A phenylalanine on one of the target's helices lay at the centre of this site, with greasy side chains to one side and a pair of arginines to the other. The target was a flavodoxin-like domain-containing protein from Methanosphaera, and the binder was a three-helix miniprotein of 63 residues. Every structure and binding effect described here was computed, not measured.

Target sequence: MKSIIIYYSRTGRTKLIAQTLAKEKNMNIVEIKDKTNRSGAIGFIKGTLDSMINNSTTIEPVTIDLDKYDTVYIGTPVWASKITPAIKQILDNINLENKNVITFVTLNKNGAKEALNSLNSTIKDKGGKIINSFSIITKGRDIESLTKDIVKNLGK

Starting binder: SNAAVERLARSFARMVQSEDDLADAREVISLLEDGNSEAVRLLGLEDDASRERFIRRLRELIQ

Backbone model:
């Protein structure tokens, strides 16, 4: 059984989680990169505006051969209680039929349930079977340690 | 309108879900206080009263 992680990260928190998961479970990992500059204050403005109107975005080209994998992890930060434009864009471009999918979101406070519901609904529409979902509240926390605990709870 | 400014401020506050988001939200406030043309144009806050209302409200919401 082979697994892959597909994720987007603006400030590195989701990246650290994805990297820790990949290391602990020996998985391949793919970062989705948003071609719209999301860094800094101007990037924060643009990200908020895109999320308010549920926009997608242009992403850096990536080829993902899902035929090699039985399980797909999909990770995103929560933006305005929703998924990110970059993850929305990659989901429009991949076929998840016959894939087991594990979703995760990163956040500081609230919005995990709404974001996961939206993400999972989109994945089901793309033919994926959601087998697990989790959220990680990252404010003031040791992200690597939290992720290792989550790996133990997901099982091997 | 006042309602539109309130909705915008709340959407920005909801976006704040990490310490880096908070730092960026505070910098948005600073850019608007300085009249940064790109921030003002992107948010549609050319009107001084609307801009001041947005700044005040966002600062309150992210505390």
């Amino acid at each position: 059984m082979k697994s892959i992680i597909i994720y987007y990260s603006r400030t590195g928190r989701t990246k650290l989680i994805a990297q820790t998961l990949a290391k602990e479970k020996n998985m391949n990992i793919v970062e989705i990169k948003d071609k719209t500059n999301r860094s800094g204050a101007i990037g924060f403005i643009k990200g908020t505006l895109d999320s308010m109107i549920n926009n997608s975005t242009t992403i850096e080209p990536v080829t993902i051969d899902l035929d090699k994998y039985d399980t797909v992890y999909i990770g995103t930060p929560v933006w305005a209680s929703k998924i990110t434009p970059a993850i929305k864009q990659i989901l429009d471009n991949i076929n998840l039929e016959n894939k087991n999918v594990i979703t995760f979101v990163t956040l500081n406070k609230n919005g995990a349930k709404e974001a996961l519901n939206s993400l999972n609904s989109t994945i089901k529409d793309k033919g994926g079977k959601i087998i697990n979902s989790f959220s990680i509240i990252t404010k003031g926390r040791d992200i690597e340690s939290l992720t290792k605990d989550i790996v133990k709870n997901l099982g091997k | 309108s006042n309602a539109a400014v309130e909705r915008l401020a709340r959407s920005f506050a909801r976006m704040v879900q990490s310490e880096d988001d908070l730092a960026d939200a505070r910098e948005v406030i600073s850019l608007l206080e300085d009249g940064n043309s790109e921030a003002v144009r992107l948010l549609g806050l050319e009107d001084d009263a609307s801009r001041e209302r947005f700044i005040r409200r966002l600062r309150e919401l992210i505390q």

That phenylalanine was target F44, and the arginines were target R10 and R13. Each mutant was built on the baseline, the best design up to that point, and compared with it. Residues belong to the binder unless labelled as the target's.

## Mutant 1: A39I

A39I left predicted binding about the same. In helix 3, alanine had only grazed target I42 and I45, whereas isoleucine packed against both. However, E38 and L42 lost their contacts with target I42, so the new packing may simply have replaced the old.

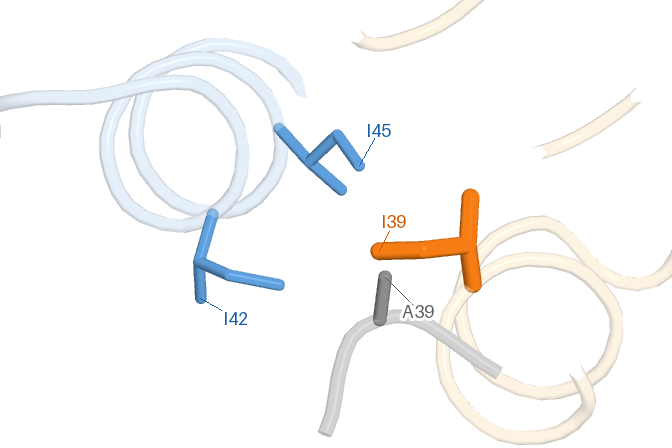
A39I beside target I42 and I45, with the old side chain gray, the new one orange and target residues blue. These views use one predicted model apiece and draw its polar contacts as dashes; only those that persist from model to model count as bonds in the text.

## Mutant 2: A25N

With A25N in helix 2, the score was essentially level. Asparagine rested on target F44 as alanine had, and its amide found no hydrogen-bond partner on the target. Elsewhere, Q17 traded packing on target N108 for a backbone hydrogen bond to it.

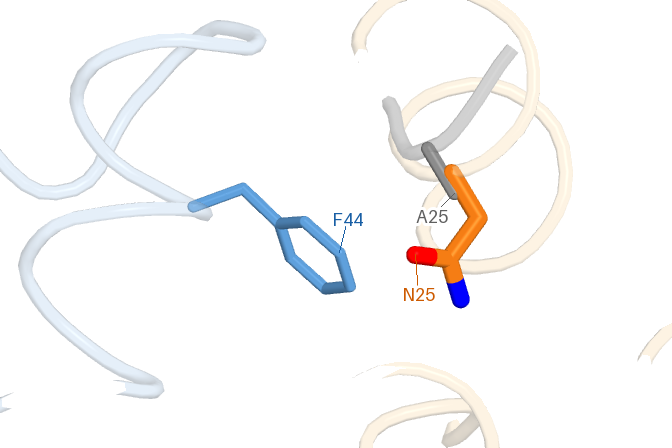
A25N next to target F44.

## Mutant 3: F12Y

F12Y was predicted to bind worse. The helix 1 ring still lay against target F44, I45 and T48, and its new hydroxyl bonded to the backbone of target I45. Burying a polar group in this greasy patch may have cost more than the hydrogen bond repaid.

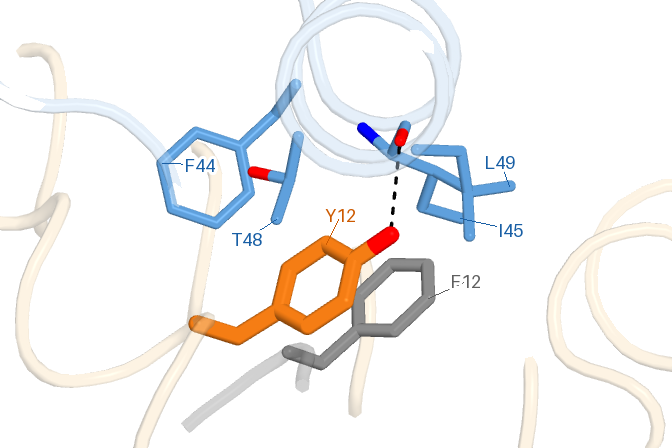
F12Y among target F44, I45, T48 and L49.

## Mutant 4: L43M

By the model, L43M was about as likely to bind as the baseline. Leucine had reached from helix 3 to target I45 and L49, while methionine kept only the first. The second contact apparently contributed little.

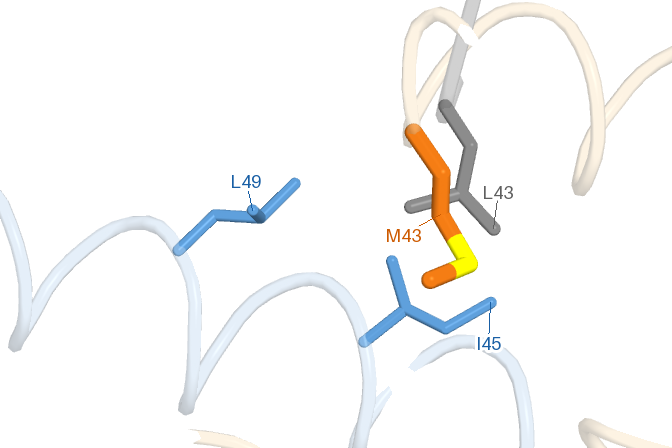
L43M near target I45 and L49.

## Mutant 5: A39F

Predicted binding was weaker with A39F. Alanine had made slight contact with target I42 and I45, but the mutant could not be placed reliably, so its contacts were unknown. A space that accepted isoleucine may have been too tight for a rigid aromatic ring.

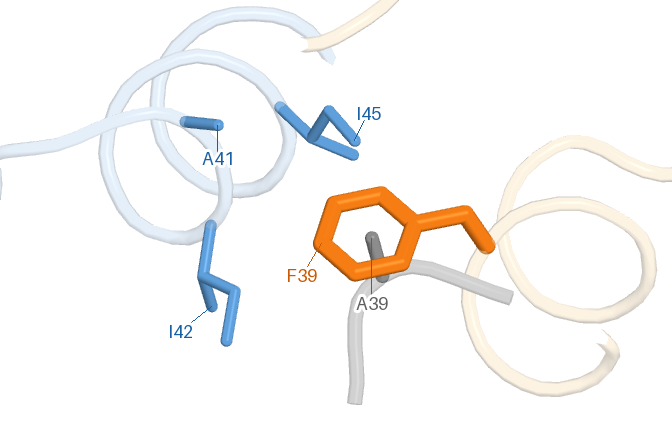
A39F with target A41, I42 and I45.

## Mutant 6: Q17S

Q17S made no real difference to the score. In the loop after helix 1, glutamine had packed against target L107 and N108. Serine kept the former contact and made a backbone hydrogen bond to target T138, perhaps compensating for its shorter reach.

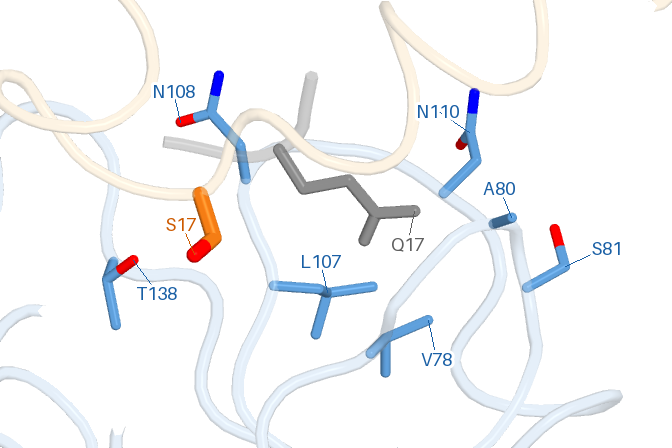
Q17S with surrounding target residues, including L107, N108 and T138.

## Mutant 7: S18D

S18D was predicted to bind better and became the baseline. Serine had merely leaned on target R13 from the loop. Aspartate kept that contact, formed a salt bridge with the arginine and hydrogen-bonded to target T11. A carboxylate probably suited this spot because it met both a positive charge and a hydrogen-bond donor.

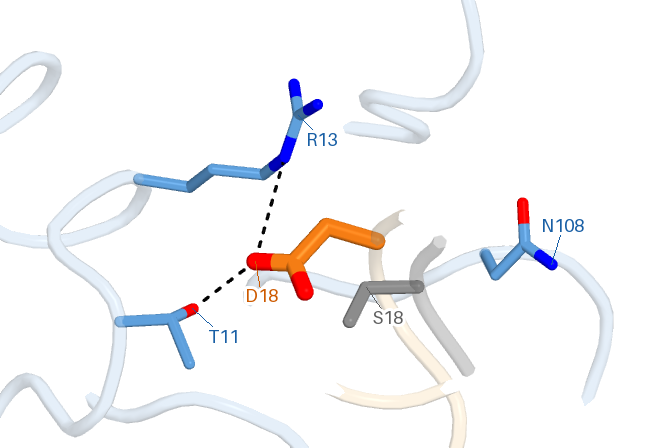
S18D beside target T11, R13 and N108.

## Mutant 8: E38S

The model rated E38S roughly equal to the new baseline. Glutamate in helix 3 had packed against target I42, which serine scarcely reached, and L42 lost touch with target K46. This edge of the interface seemed to tolerate some lost packing.

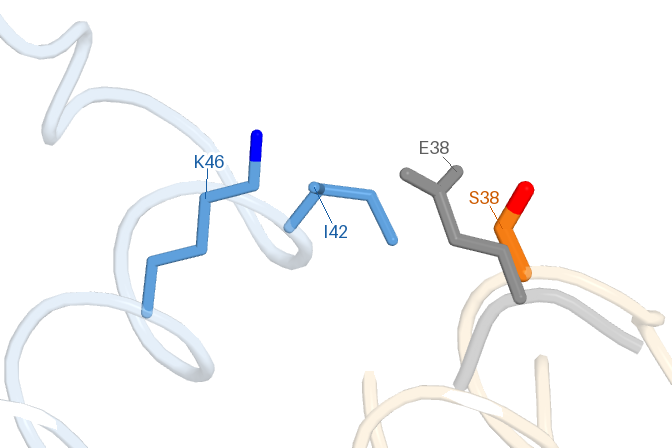
E38S near target I42 and K46.

## Mutant 9: S11N

Predicted binding held steady with S11N. Serine in helix 1 had touched target M52, and asparagine extended to target A80 as well. Both neighbours were nonpolar, so the amide may have gained little from the extra reach.

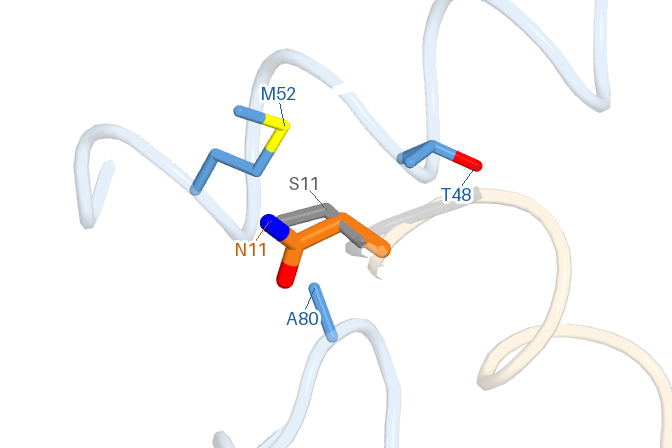
S11N with target T48, M52 and A80.

## Mutant 10: E27W

E27W was inferior by the score. Glutamate in helix 2 had rested on target A41, and tryptophan covered target G40 too. The contacts did not explain the decline, although such small residues probably offered little shelter to a large ring.

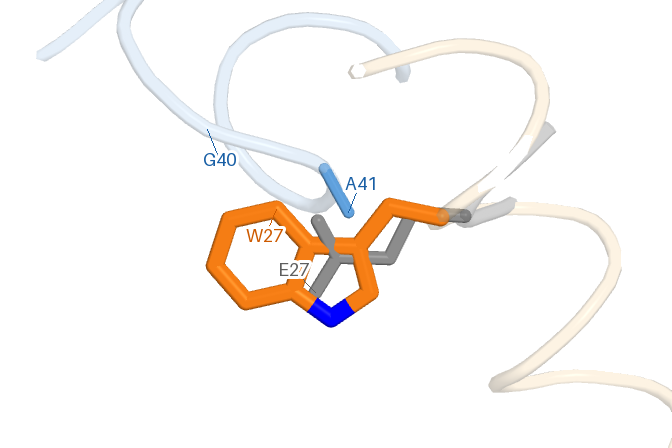
E27W beside target G40 and A41.

## Mutant 11: D21H

D21H was less likely to bind, by the model. Aspartate in helix 2 had formed a salt bridge with target R10 while touching target F44. Histidine contacted both and hydrogen-bonded to the arginine, but the charge pairing was gone, which was the likeliest cause. M15 and Q17 also lost contacts.

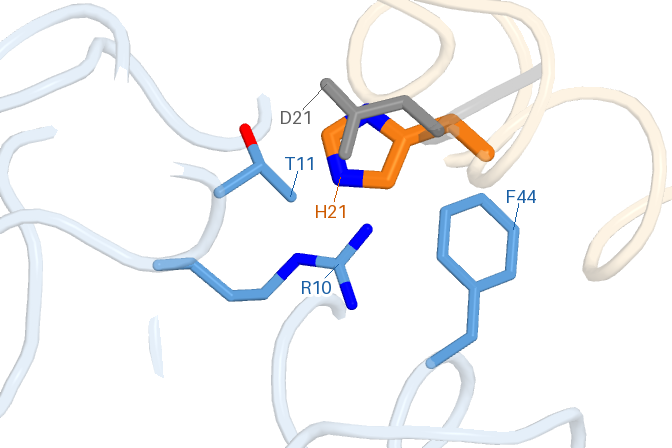
D21H among target R10, T11 and F44.

## Mutant 12: L8Y and D20E

Together, L8Y and D20E left the score about where it was. Tyrosine in helix 1 retained leucine's contact with target M52 and added target L49. In helix 2, glutamate lay against target T11 just as aspartate had. Both positions appeared tolerant, though opposing effects could have cancelled.

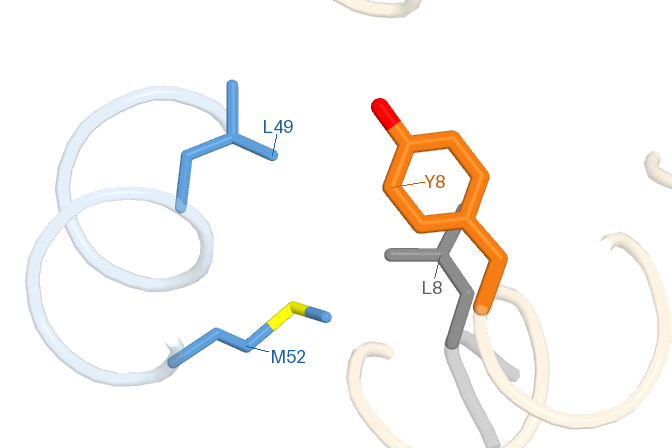
L8Y next to target L49 and M52.

## Mutant 13: Q17R

With Q17R, predicted binding was much weaker. In this baseline, glutamine had packed against target P77 and L107 and hydrogen-bonded to target V78 and T106. Arginine kept the V78 backbone bond and the L107 contact and touched target N108, but lost target P77 and T106.

Serine had been tolerated earlier, so the absence of glutamine alone seemed an unlikely explanation. A long, positive side chain near target R13 was the more plausible problem.

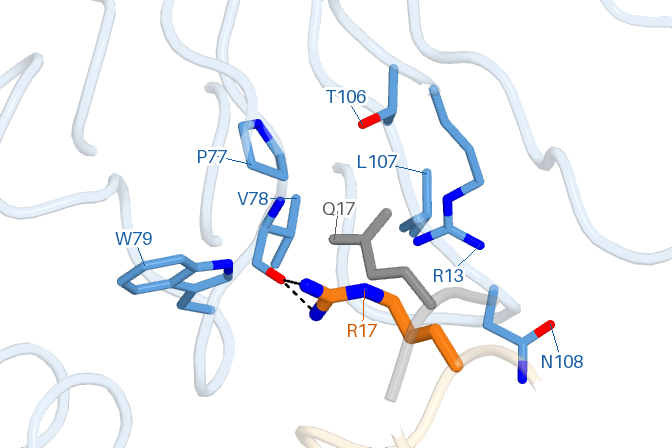
Q17R among target residues including R13, P77, V78, T106 and L107.

## Mutant 14: R14D and D34K

The pair R14D and D34K was far superior by the score, and both changes were carried forward. In helix 1, arginine had hydrogen-bonded to target S81, whereas aspartate only brushed target V78, N108 and N110. Position 34, in helix 2, made no consistent target contact with either side chain.

These contacts did not account for the gain. Removing a positive charge near an arginine-bearing site might have helped, but neither change was tried alone, so neither could be given the credit.

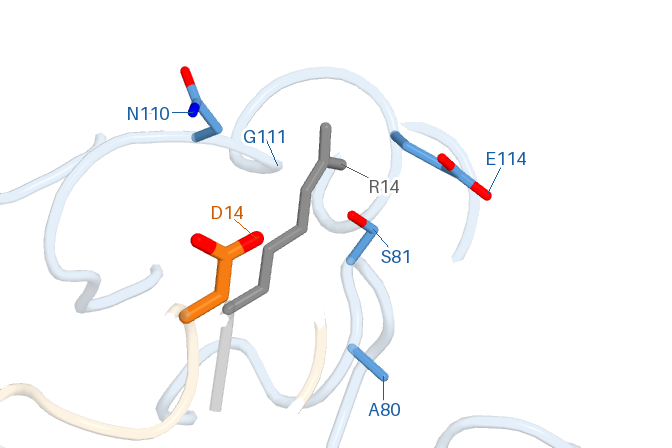
R14D with nearby target residues, including A80, S81 and N110.

## Mutant 15: S11I

Predicted binding was stronger with S11I, which joined the baseline. Isoleucine kept serine's contact with target M52 and added target A80, while L43 slipped away from target L49. Asparagine had reached the same two residues without benefit in an earlier baseline, suggesting that the side chain needed to be hydrophobic as well as larger.

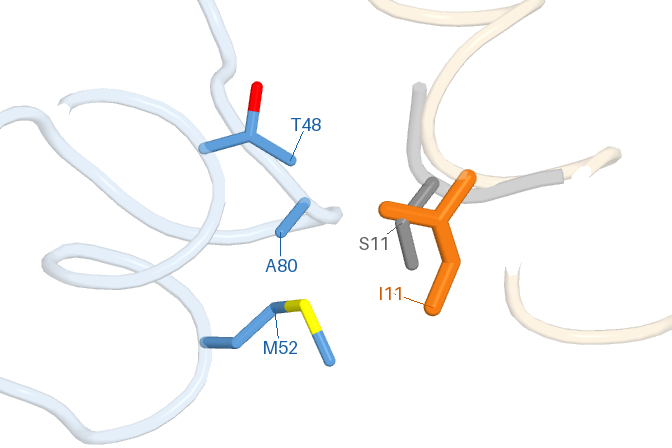
S11I with target T48, M52 and A80.

## Mutant 16: D24E

D24E was predicted to bind far worse. Glutamate preserved the helix 2 salt bridge to target R10 and the packing on target G40 and F44, even adding a hydrogen bond to the glycine's backbone. However, Q17 lost its bonds to target V78 and T138, and D18 lost its salt bridge to target R13. One extra methylene may have shifted the binder enough to disturb the loop.

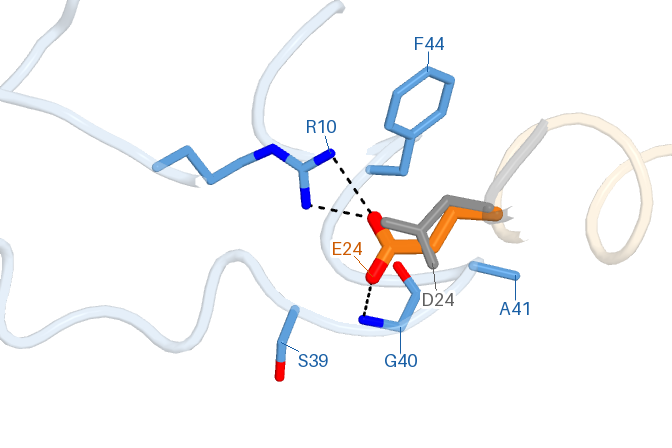
D24E among target residues including R10, G40 and F44.

## Mutant 17: F12L and Q17D

Combining F12L with Q17D made binding less likely, by the model. Leucine still touched target F44 and T48 but gave up the ring's contacts with target I45 and L49. Aspartate retained target L107 and hydrogen bonds to target R13 and T138, but lost glutamine's links to target V78 and N108. D18 and D21 also lost their salt bridges to target R13. Thinner packing, crowded negative charges or both could have been responsible.

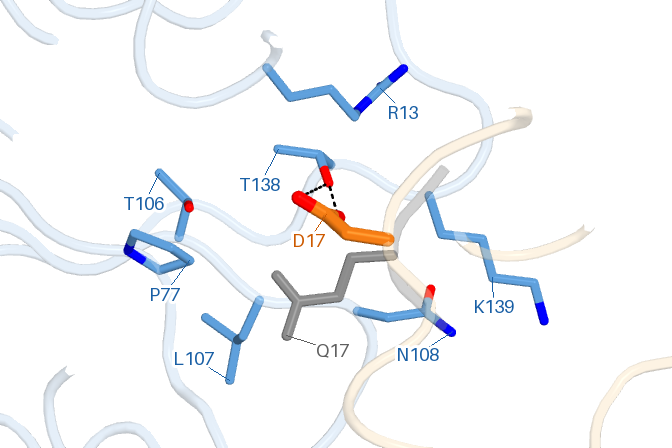
Q17D with target residues including R13, L107, N108 and T138.

## What the target wanted

The best design carried S11I, R14D, S18D and D34K. It was predicted to bind far better than the starting binder, with a confidently modelled interface in which D14 now hydrogen-bonded to target N110.

Final binder: SNAAVERLARIFADMVQDEDDLADAREVISLLEKGNSEAVRLLGLEDDASRERFIRRLRELIQ

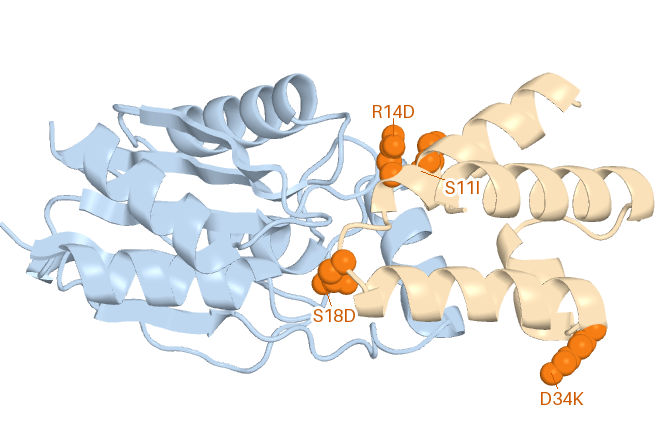
The final complex, with the target pale blue, the binder pale orange and the side chains changed from the start as orange spheres.

The predictions favored nonpolar side chains along the target helix running from F44 to M52. F12 sat in the middle, with L8, I11, M15, A25, V28, L42 and L43 around it. Phenylalanine was preferred to tyrosine at position 12, and isoleucine to serine at 11.

Facing target R10 and R13, they favored aspartates at 18, 21 and 24, with neutral Q17 hydrogen-bonding into the target's loops. D14 and K34 were supported only as a pair.

They argued against arginine at 17, histidine at 21, glutamate at 24 and bulky aromatics at 27 or 39. Added contacts alone often brought no predicted gain: a side chain did best when its polarity and length matched the surface it faced.